User: How does an antibody grip a site made largely of greasy helical side chains, with a few acidic groups and loop backbone among them? The target is a bacterial PTS EIIA type-4 domain-containing protein, and the binder is an antibody Fv.

Target sequence: MKRKFLIGSHGRLASGLQSSIDILAGMGQALETIDAYVDDSDYTSQIDDFIAGVAADEQGLIFTDLLGGSVNQKMVTAVMNSGKDNIFLITNSNLATLLSLVFLKPGEALTKDEIVTVINESQVQLVDLVPETNSEDDFFD

Starting Fv: VH: EVQLVESGGGLVKPGGSLKLSCAASGFTFSYYWMSWVRQTPEKRLEWVAMIFVIGGLKYYPDSVKGRFTISRDNAKNTLYLQMSSLRSEDTAMYYCARNKPYGAFAYWGQGTLVTVSS VL: DIQMTQSPASQSASLGESVTITCLASQTVSKNLAWYQQKPGKSPQLLIYAIDKLADGVPSRFSGSGSGTKFSFKISSLQAEDFVSYYCQQGSGFRYTFGGGTKLEIK

Here is the predicted structure of the unmutated complex.
Amino acid sequence: MKRKFLIGSHGRLASGLQSSIDILAGMGQALETIDAYVDDSDYTSQIDDFIAGVAADEQGLIFTDLLGGSVNQKMVTAVMNSGKDNIFLITNSNLATLLSLVFLKPGEALTKDEIVTVINESQVQLVDLVPETNSEDDFFD
Amino acid sequence: EVQLVESGGGLVKPGGSLKLSCAASGFTFSYYWMSWVRQTPEKRLEWVAMIFVIGGLKYYPDSVKGRFTISRDNAKNTLYLQMSSLRSEDTAMYYCARNKPYGAFAYWGQGTLVTVSS
Amino acid sequence: DIQMTQSPASQSASLGESVTITCLASQTVSKNLAWYQQKPGKSPQLLIYAIDKLADGVPSRFSGSGSGTKFSFKISSLQAEDFVSYYCQQGSGFRYTFGGGTKLEIK
């Protein structure tokens, strides 16, 4: 089963994520991107074209930058208006989630449970920067 | 200096299990994606597993998916490969490798030999 | 998965000559193409990544080129230590695959 991918964002975050995916995984051009509000163009036709391009035997994954932002809201509206049930919409997207979902089980449809599991495993994380203590110094405690 | 030292190889019968370890030093292990790559007796190089820095994000080729599990312990600077349902085709030298941008493997260990034979 | 067809499988050459090894990918790999050297009894060592970038400490007599699906690796002015094995590798989609290798033998 073929999967199709769209990233939409305020500004150039979408094309920036595509660029990073290309460096890390070499397949950035397999993703469509919408850099909204970088000029006066109307991006809603691009959303509709992507959705129309997802055949009934295919799967669409749409990624947006911010839950409740205008790009996310327009994607939700467009997907709901399409009546299609083979399109998943993910928001608050980060590079780790994108990499993990785009390259998971290539050629196979993803289930809702698989998507949720990957999202939970790819969350933004705080890096612990605590310096290592010398274990010999701790010997007498 | 970057060092990767594999261990845990040996002789095992078909259907058996074996766990490999890779001890890392000379770099901040927790910052790097890590892989296992094997070389068969016919000298073919085959990638067999990759793991991200933190979490359970792991990738495998179809030839080992469901039989091999990669894992890491960042506190111990150690990478692991749990192999089960081993086949004669899994006989190889198993290398631990550090991933690099553009999909390359910058540093390799010396390898540990796994022989799957009756 | 992306198949890598490496040729030739073996090559004879003399000291001071130049040789070219090629790899053909079954589909585009963007810039995720690397070349490795392997000496007998040793692990592979990265020579070139991102098609044409030399890894640290690699002599400039090694070079890479290509785009899309066709890639070349060249050794200029062959030295005695260069008569070993070489592999290409693609790194797209977290599905890494290697060419079949080329053994370079002194004539």

Advisor: It has to cover nonpolar surface closely while finding partners for any polar groups it buries. All structures and binding changes here are computed by a model, not measured. HC and LC mark the antibody's heavy and light chains, each numbered sequentially, and residues without either label are the target's.

Initially, HC W33 lies against L24 and L99, HC L57 against S100, and HC Y59 against F103. HC Y102 touches I23 and forms a main-chain hydrogen bond with it. LC S30 hydrogen-bonds to D22 beside G26, LC S92 meets M27, and LC G93 bonds backbone to backbone with A25. LC F94 spans A25, L99 and F103.

User: What does HC F52M + LC F94Q do?

Advisor: It comes out behind in the prediction, so the start remains the parent sequence. The variant cannot be placed reliably, leaving only the old contacts to reason from. HC F52 just grazes S100, whereas LC F94 covers a hydrophobic patch. A polar amide there plausibly fits poorly, though the mutations are not tested separately.

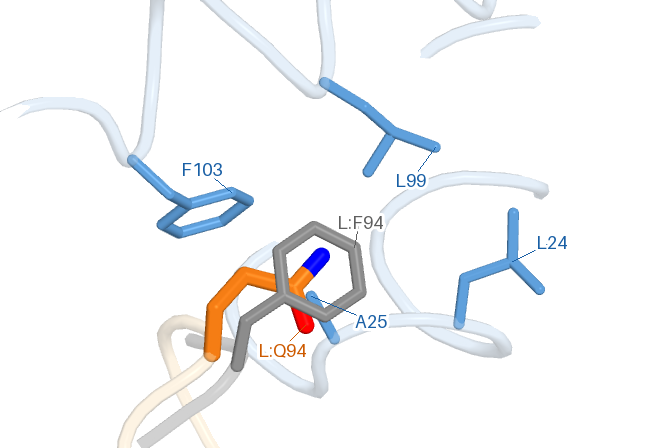
LC F94Q is shown with target L24, A25, L99 and F103, with the old side chain gray, the new one orange and the target residues blue. These views use one predicted model apiece and draw its polar contacts as dashes; the text counts only contacts that most of the models share.

User: And LC N32Q?

Advisor: This is predicted to strengthen binding and joins the parent sequence. The asparagine only skims the target from D22 to G26. Glutamine hydrogen-bonds to the I23 backbone and rests against A25 and G26. Its extra methylene probably brings the same amide chemistry within reach.

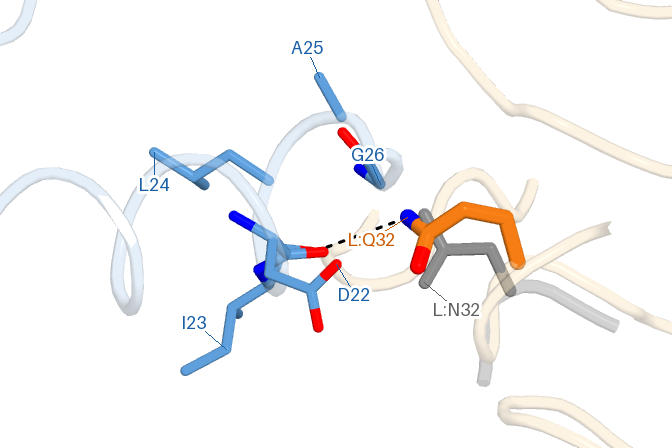
LC N32Q is shown beside target D22 through G26.

User: How does HC Y102D + LC F94Y fare?

Advisor: The predicted effect is strongly negative, and the pair is dropped. No dependable pose emerges. Aspartate would replace the ring beside I23 with a charge, while tyrosine would add a hydroxyl near nonpolar A25, L99 and F103. Either could be costly to bury.

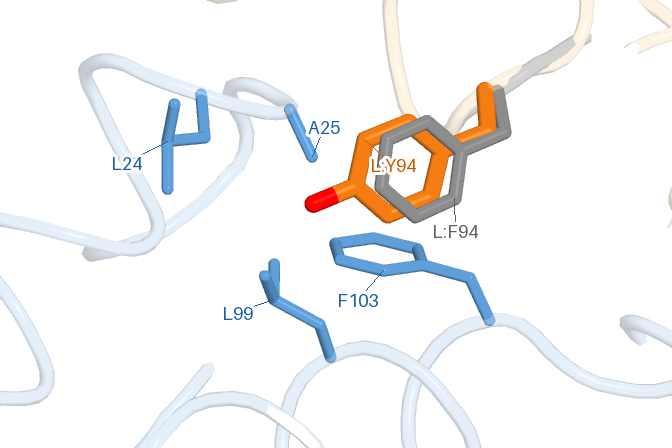
LC F94Y is overlaid on the earlier pose, with target L24, A25, L99 and F103.

User: What about HC G55L + LC V29I?

Advisor: The pair is predicted to stabilize the complex and is carried forward. HC G55 has no stable contact, but leucine reaches E121, perhaps using the glutamate's methylenes as a nonpolar surface. LC 29 stays off the target with either side chain.

The pose also moves. HC I54 now meets A96 and HC Y59 hydrogen-bonds to the F103 backbone, while LC S92 loses its hold on M27. The gain may therefore owe something to repositioning.

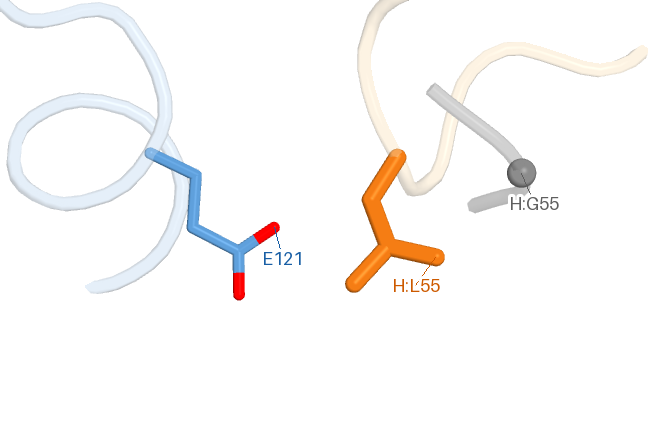
HC G55L is shown near target E121, with the old binder overlaid on the new pose.

User: What happens with HC L57N + LC G91Q + LC G93D + LC F94P?

Advisor: The set is predicted to be highly deleterious and is discarded. Its placement is too uncertain to read new contacts. It removes the leucine beside S100 and the ring over A25, L99 and F103. It also adds side chains at both glycines near A25, which could crowd the loop or disturb the LC G93 hydrogen bond. No single cause can be picked out.

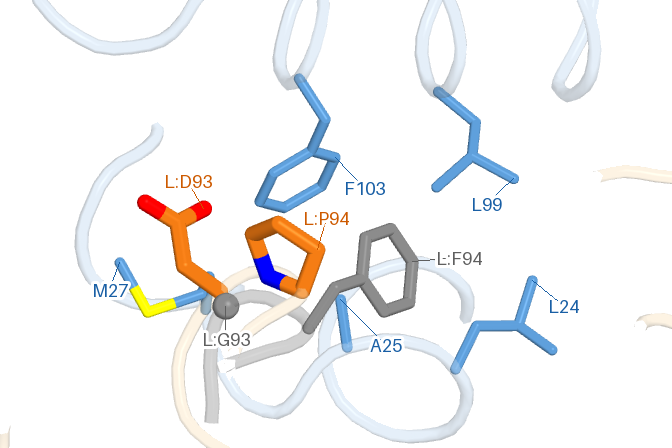
LC F94P and LC G93D are overlaid on the earlier pose, with target L24, A25, M27, L99 and F103.

User: How about HC L57M + LC S92T?

Advisor: These come out ahead in the prediction, and both enter the parent sequence. Methionine keeps the leucine's contact with S100 and extends to L104, as suits a longer, flexible, nonpolar chain. Threonine, with its added methyl, settles against M27, which the serine only brushes. Either could contribute.

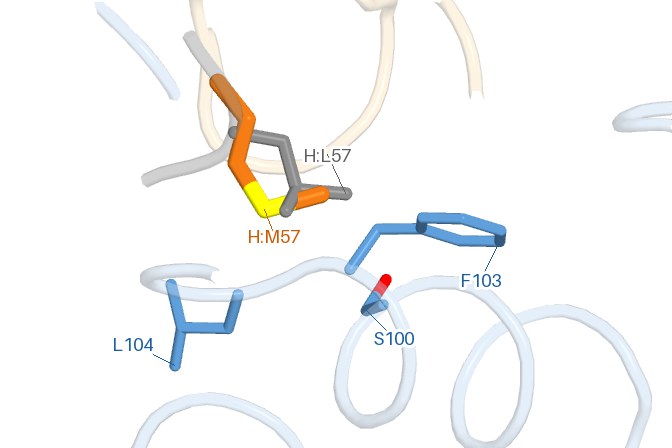
HC L57M is shown with target S100, F103 and L104.

User: What comes of HC S30N + HC G56D + HC Y102F + LC S30Y?

Advisor: They are predicted to weaken binding, so the parent sequence stands. HC 30 and HC 56 make no lasting contact before or after, and HC F102 retains the tyrosine's interactions with I23. In a shifted pose, LC Y30 gives up serine's hydrogen bond to D22 and lies along G26, M27 and Q29. That lost bond is a plausible cost, although the other mutations may matter.

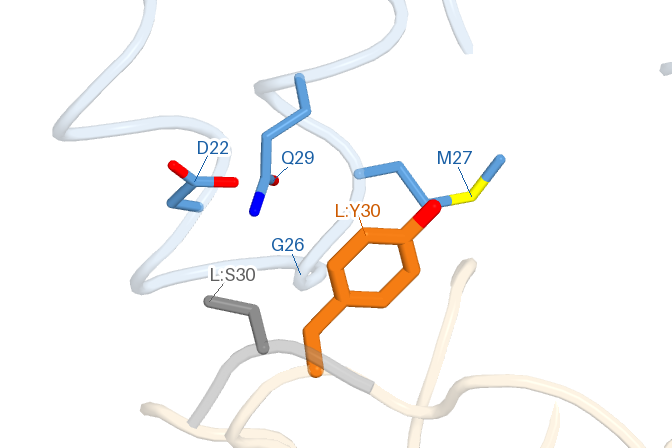
LC S30Y is shown with target D22, G26, M27 and Q29.

User: And HC L55M + LC T92S?

Advisor: The pair is predicted to be about neutral and is not adopted. Methionine touches V118 and E121, as HC L55 does in the parent sequence. Serine loses the M27 contact and only skims A25 and G26. Meanwhile the pose shifts, and LC Q32 forms backbone hydrogen bonds to D22 and I23 that the current parent lacks. Gains and losses may cancel.

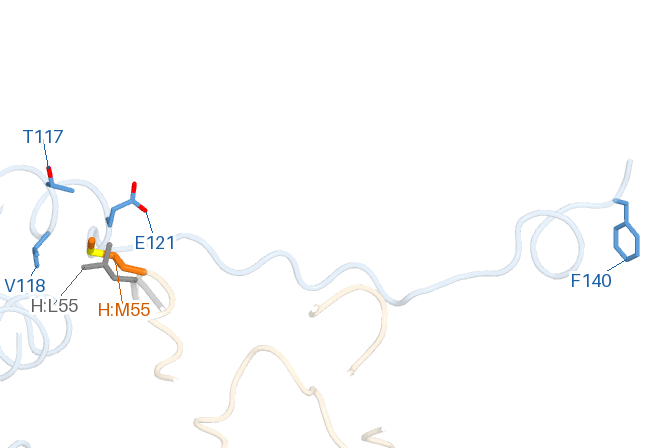
HC L55M is shown among target T117, V118, E121 and F140.

User: What does HC Y31F do?

Advisor: The prediction is essentially unchanged, and the parent sequence keeps tyrosine. That residue only grazes V127, and phenylalanine has no persistent contact, so the hydroxyl seems dispensable. The pose moves and LC Q32 regains its I23 backbone bond, without a net benefit.

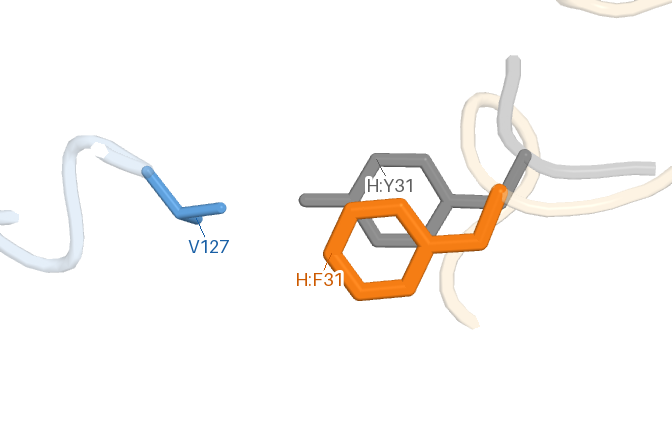
HC Y31F is shown near target V127.

User: How does HC L55P + LC Q32H + LC T92S + LC F94I fare?

Advisor: It is predicted to destabilize the complex severely and is set aside. Proline loses V118 and E121, serine loosens the M27 contact, and isoleucine keeps A25 and F103 but misses L99. As the pose shifts, HC I54 leaves A96 and HC Y59 switches its backbone bond from F103 to S100.

There are gains too: LC H32 hydrogen-bonds to the D22, I23 and G26 backbone, HC F52 meets S100, and HC M57 reaches V118. They apparently cannot offset the lost nonpolar coverage.

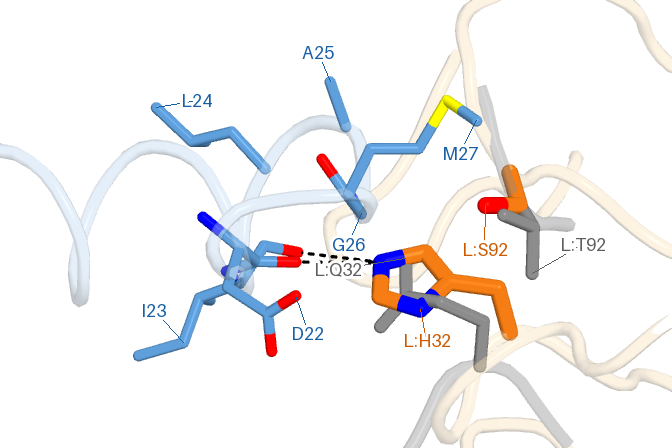
LC Q32H and LC T92S are shown with target D22 through M27.

User: What about HC Y31F + HC W33N + HC F52M + LC R95L?

Advisor: The predicted effect is positive, and all four pass into the parent sequence. HC N33 gives up tryptophan's contacts with L24 and L99, but HC M52 preserves the L99 contact that HC F52 has in the parent. LC F94 now also reaches L24, and LC Q32 bonds to the D22 and I23 backbone. Neither HC F31 nor LC L95 holds a target contact.

Removing the bulky indole may let neighboring residues fit better, though the trial does not isolate that. The presence of HC F52M here also points toward LC F94Q as the liability in the first trial.

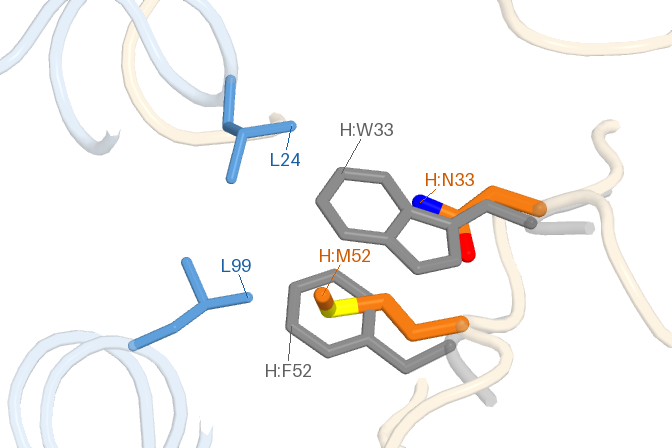
HC F52M and HC W33N are shown with target L24 and L99.

User: And HC Y102H + LC G91A?

Advisor: This comes out far behind in the prediction and is not retained. Histidine keeps both the backbone bond and the close contact with I23. Alanine lightly touches A25, as glycine does, and also G26. These contacts do not explain so large a drop.

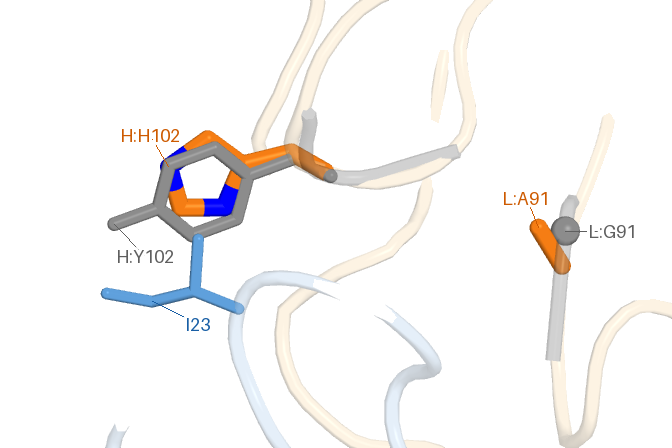
HC Y102H and LC G91A are shown with target I23.

User: What happens with HC L55V + HC Y59Q + LC G93P + LC F94L?

Advisor: The set is predicted to weaken binding greatly, leaving the parent sequence as it is. Valine keeps E121 but trades V118 for S122, and glutamine loses the F103 backbone bond. Proline, which has no backbone NH, meets M27 and F103 but forfeits the A25 bond. Leucine retains A25 and F103 while losing L24 and L99, and LC T92 leaves M27.

HC I54 gains L99 and HC M57 gains F103, which seems too little to replace the missing hydrogen bonds and aromatic ring.

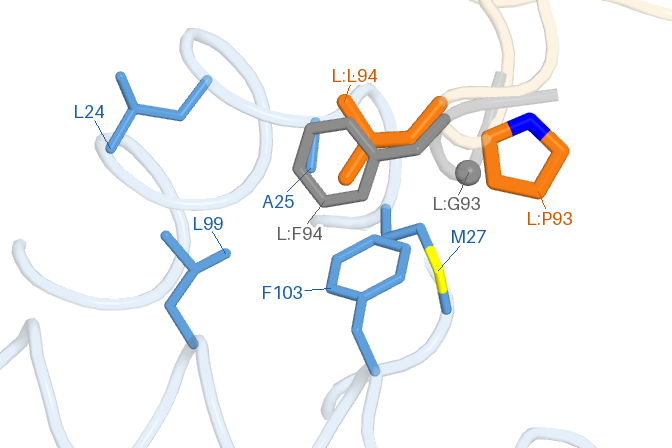
LC F94L and LC G93P are shown with target L24, A25, M27, L99 and F103.

User: How about HC I54N + LC Q32W + LC G91F + LC G93V?

Advisor: The predicted effect is sharply negative, and none is kept. The model finds no trustworthy arrangement. Asparagine would put a polar group by A96, and tryptophan removes the amide that bonds to D22 and I23. With both glycines near A25 enlarged as well, crowding is a reasonable guess.

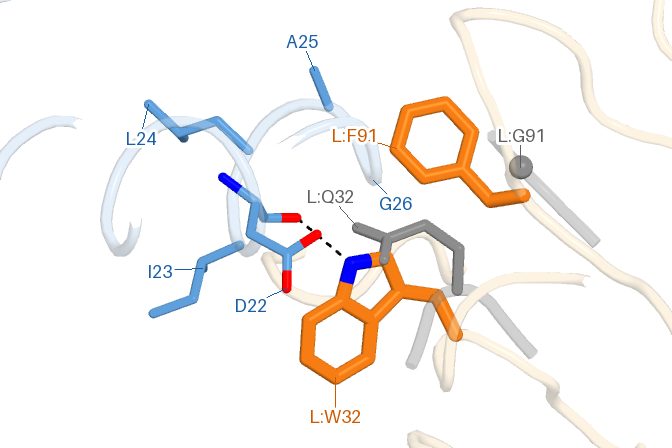
LC Q32W and LC G91F are shown beside target D22 through G26.

User: Which design is best overall, and what does this target want?

Advisor: The best carries HC Y31F + HC W33N + HC F52M + HC G55L + HC L57M + LC V29I + LC N32Q + LC S92T + LC R95L. It comes out far ahead of the start in the prediction, with a confidently modelled interface.

Final Fv: VH: EVQLVESGGGLVKPGGSLKLSCAASGFTFSFYNMSWVRQTPEKRLEWVAMIMVILGMKYYPDSVKGRFTISRDNAKNTLYLQMSSLRSEDTAMYYCARNKPYGAFAYWGQGTLVTVSS VL: DIQMTQSPASQSASLGESVTITCLASQTISKQLAWYQQKPGKSPQLLIYAIDKLADGVPSRFSGSGSGTKFSFKISSLQAEDFVSYYCQQGTGFLYTFGGGTKLEIK

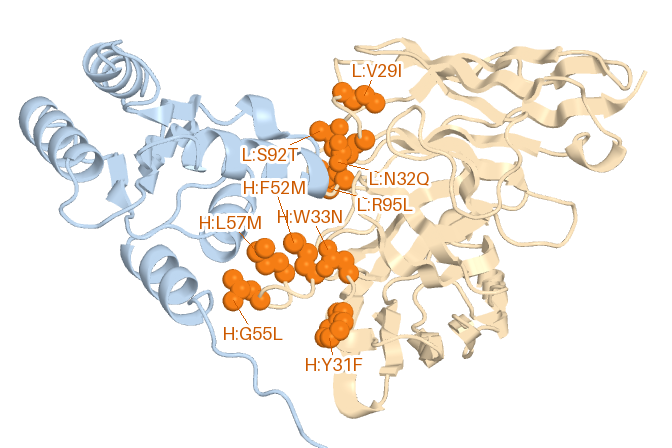
The final complex is shown with the target pale blue, the binder pale orange and side chains that differ from the start as orange spheres.

Along D22 to M27, the predictions favor well-placed hydrogen bonds: small, polar LC S30 for D22, the long amide of LC Q32 for the D22 and I23 backbone, and the main chains of HC Y102 and LC G93 for I23 and A25. LC T92 touches M27, though serine is tolerated in one combination.

Elsewhere they mainly favor nonpolar side chains with enough reach: LC F94 across L24, A25, L99 and F103, HC M52 on L99, HC I54 on A96, leucine or methionine at HC 55 on V118 and E121, and HC M57 on S100 and L104. HC Y59 adds a hydrogen bond to the F103 backbone.

The predictions argue against replacing LC F94 or HC Y102, enlarging LC G91 or LC G93, and shortening HC L55 to valine or proline. Each of these changes appears only alongside other mutations, so its individual cost remains an inference.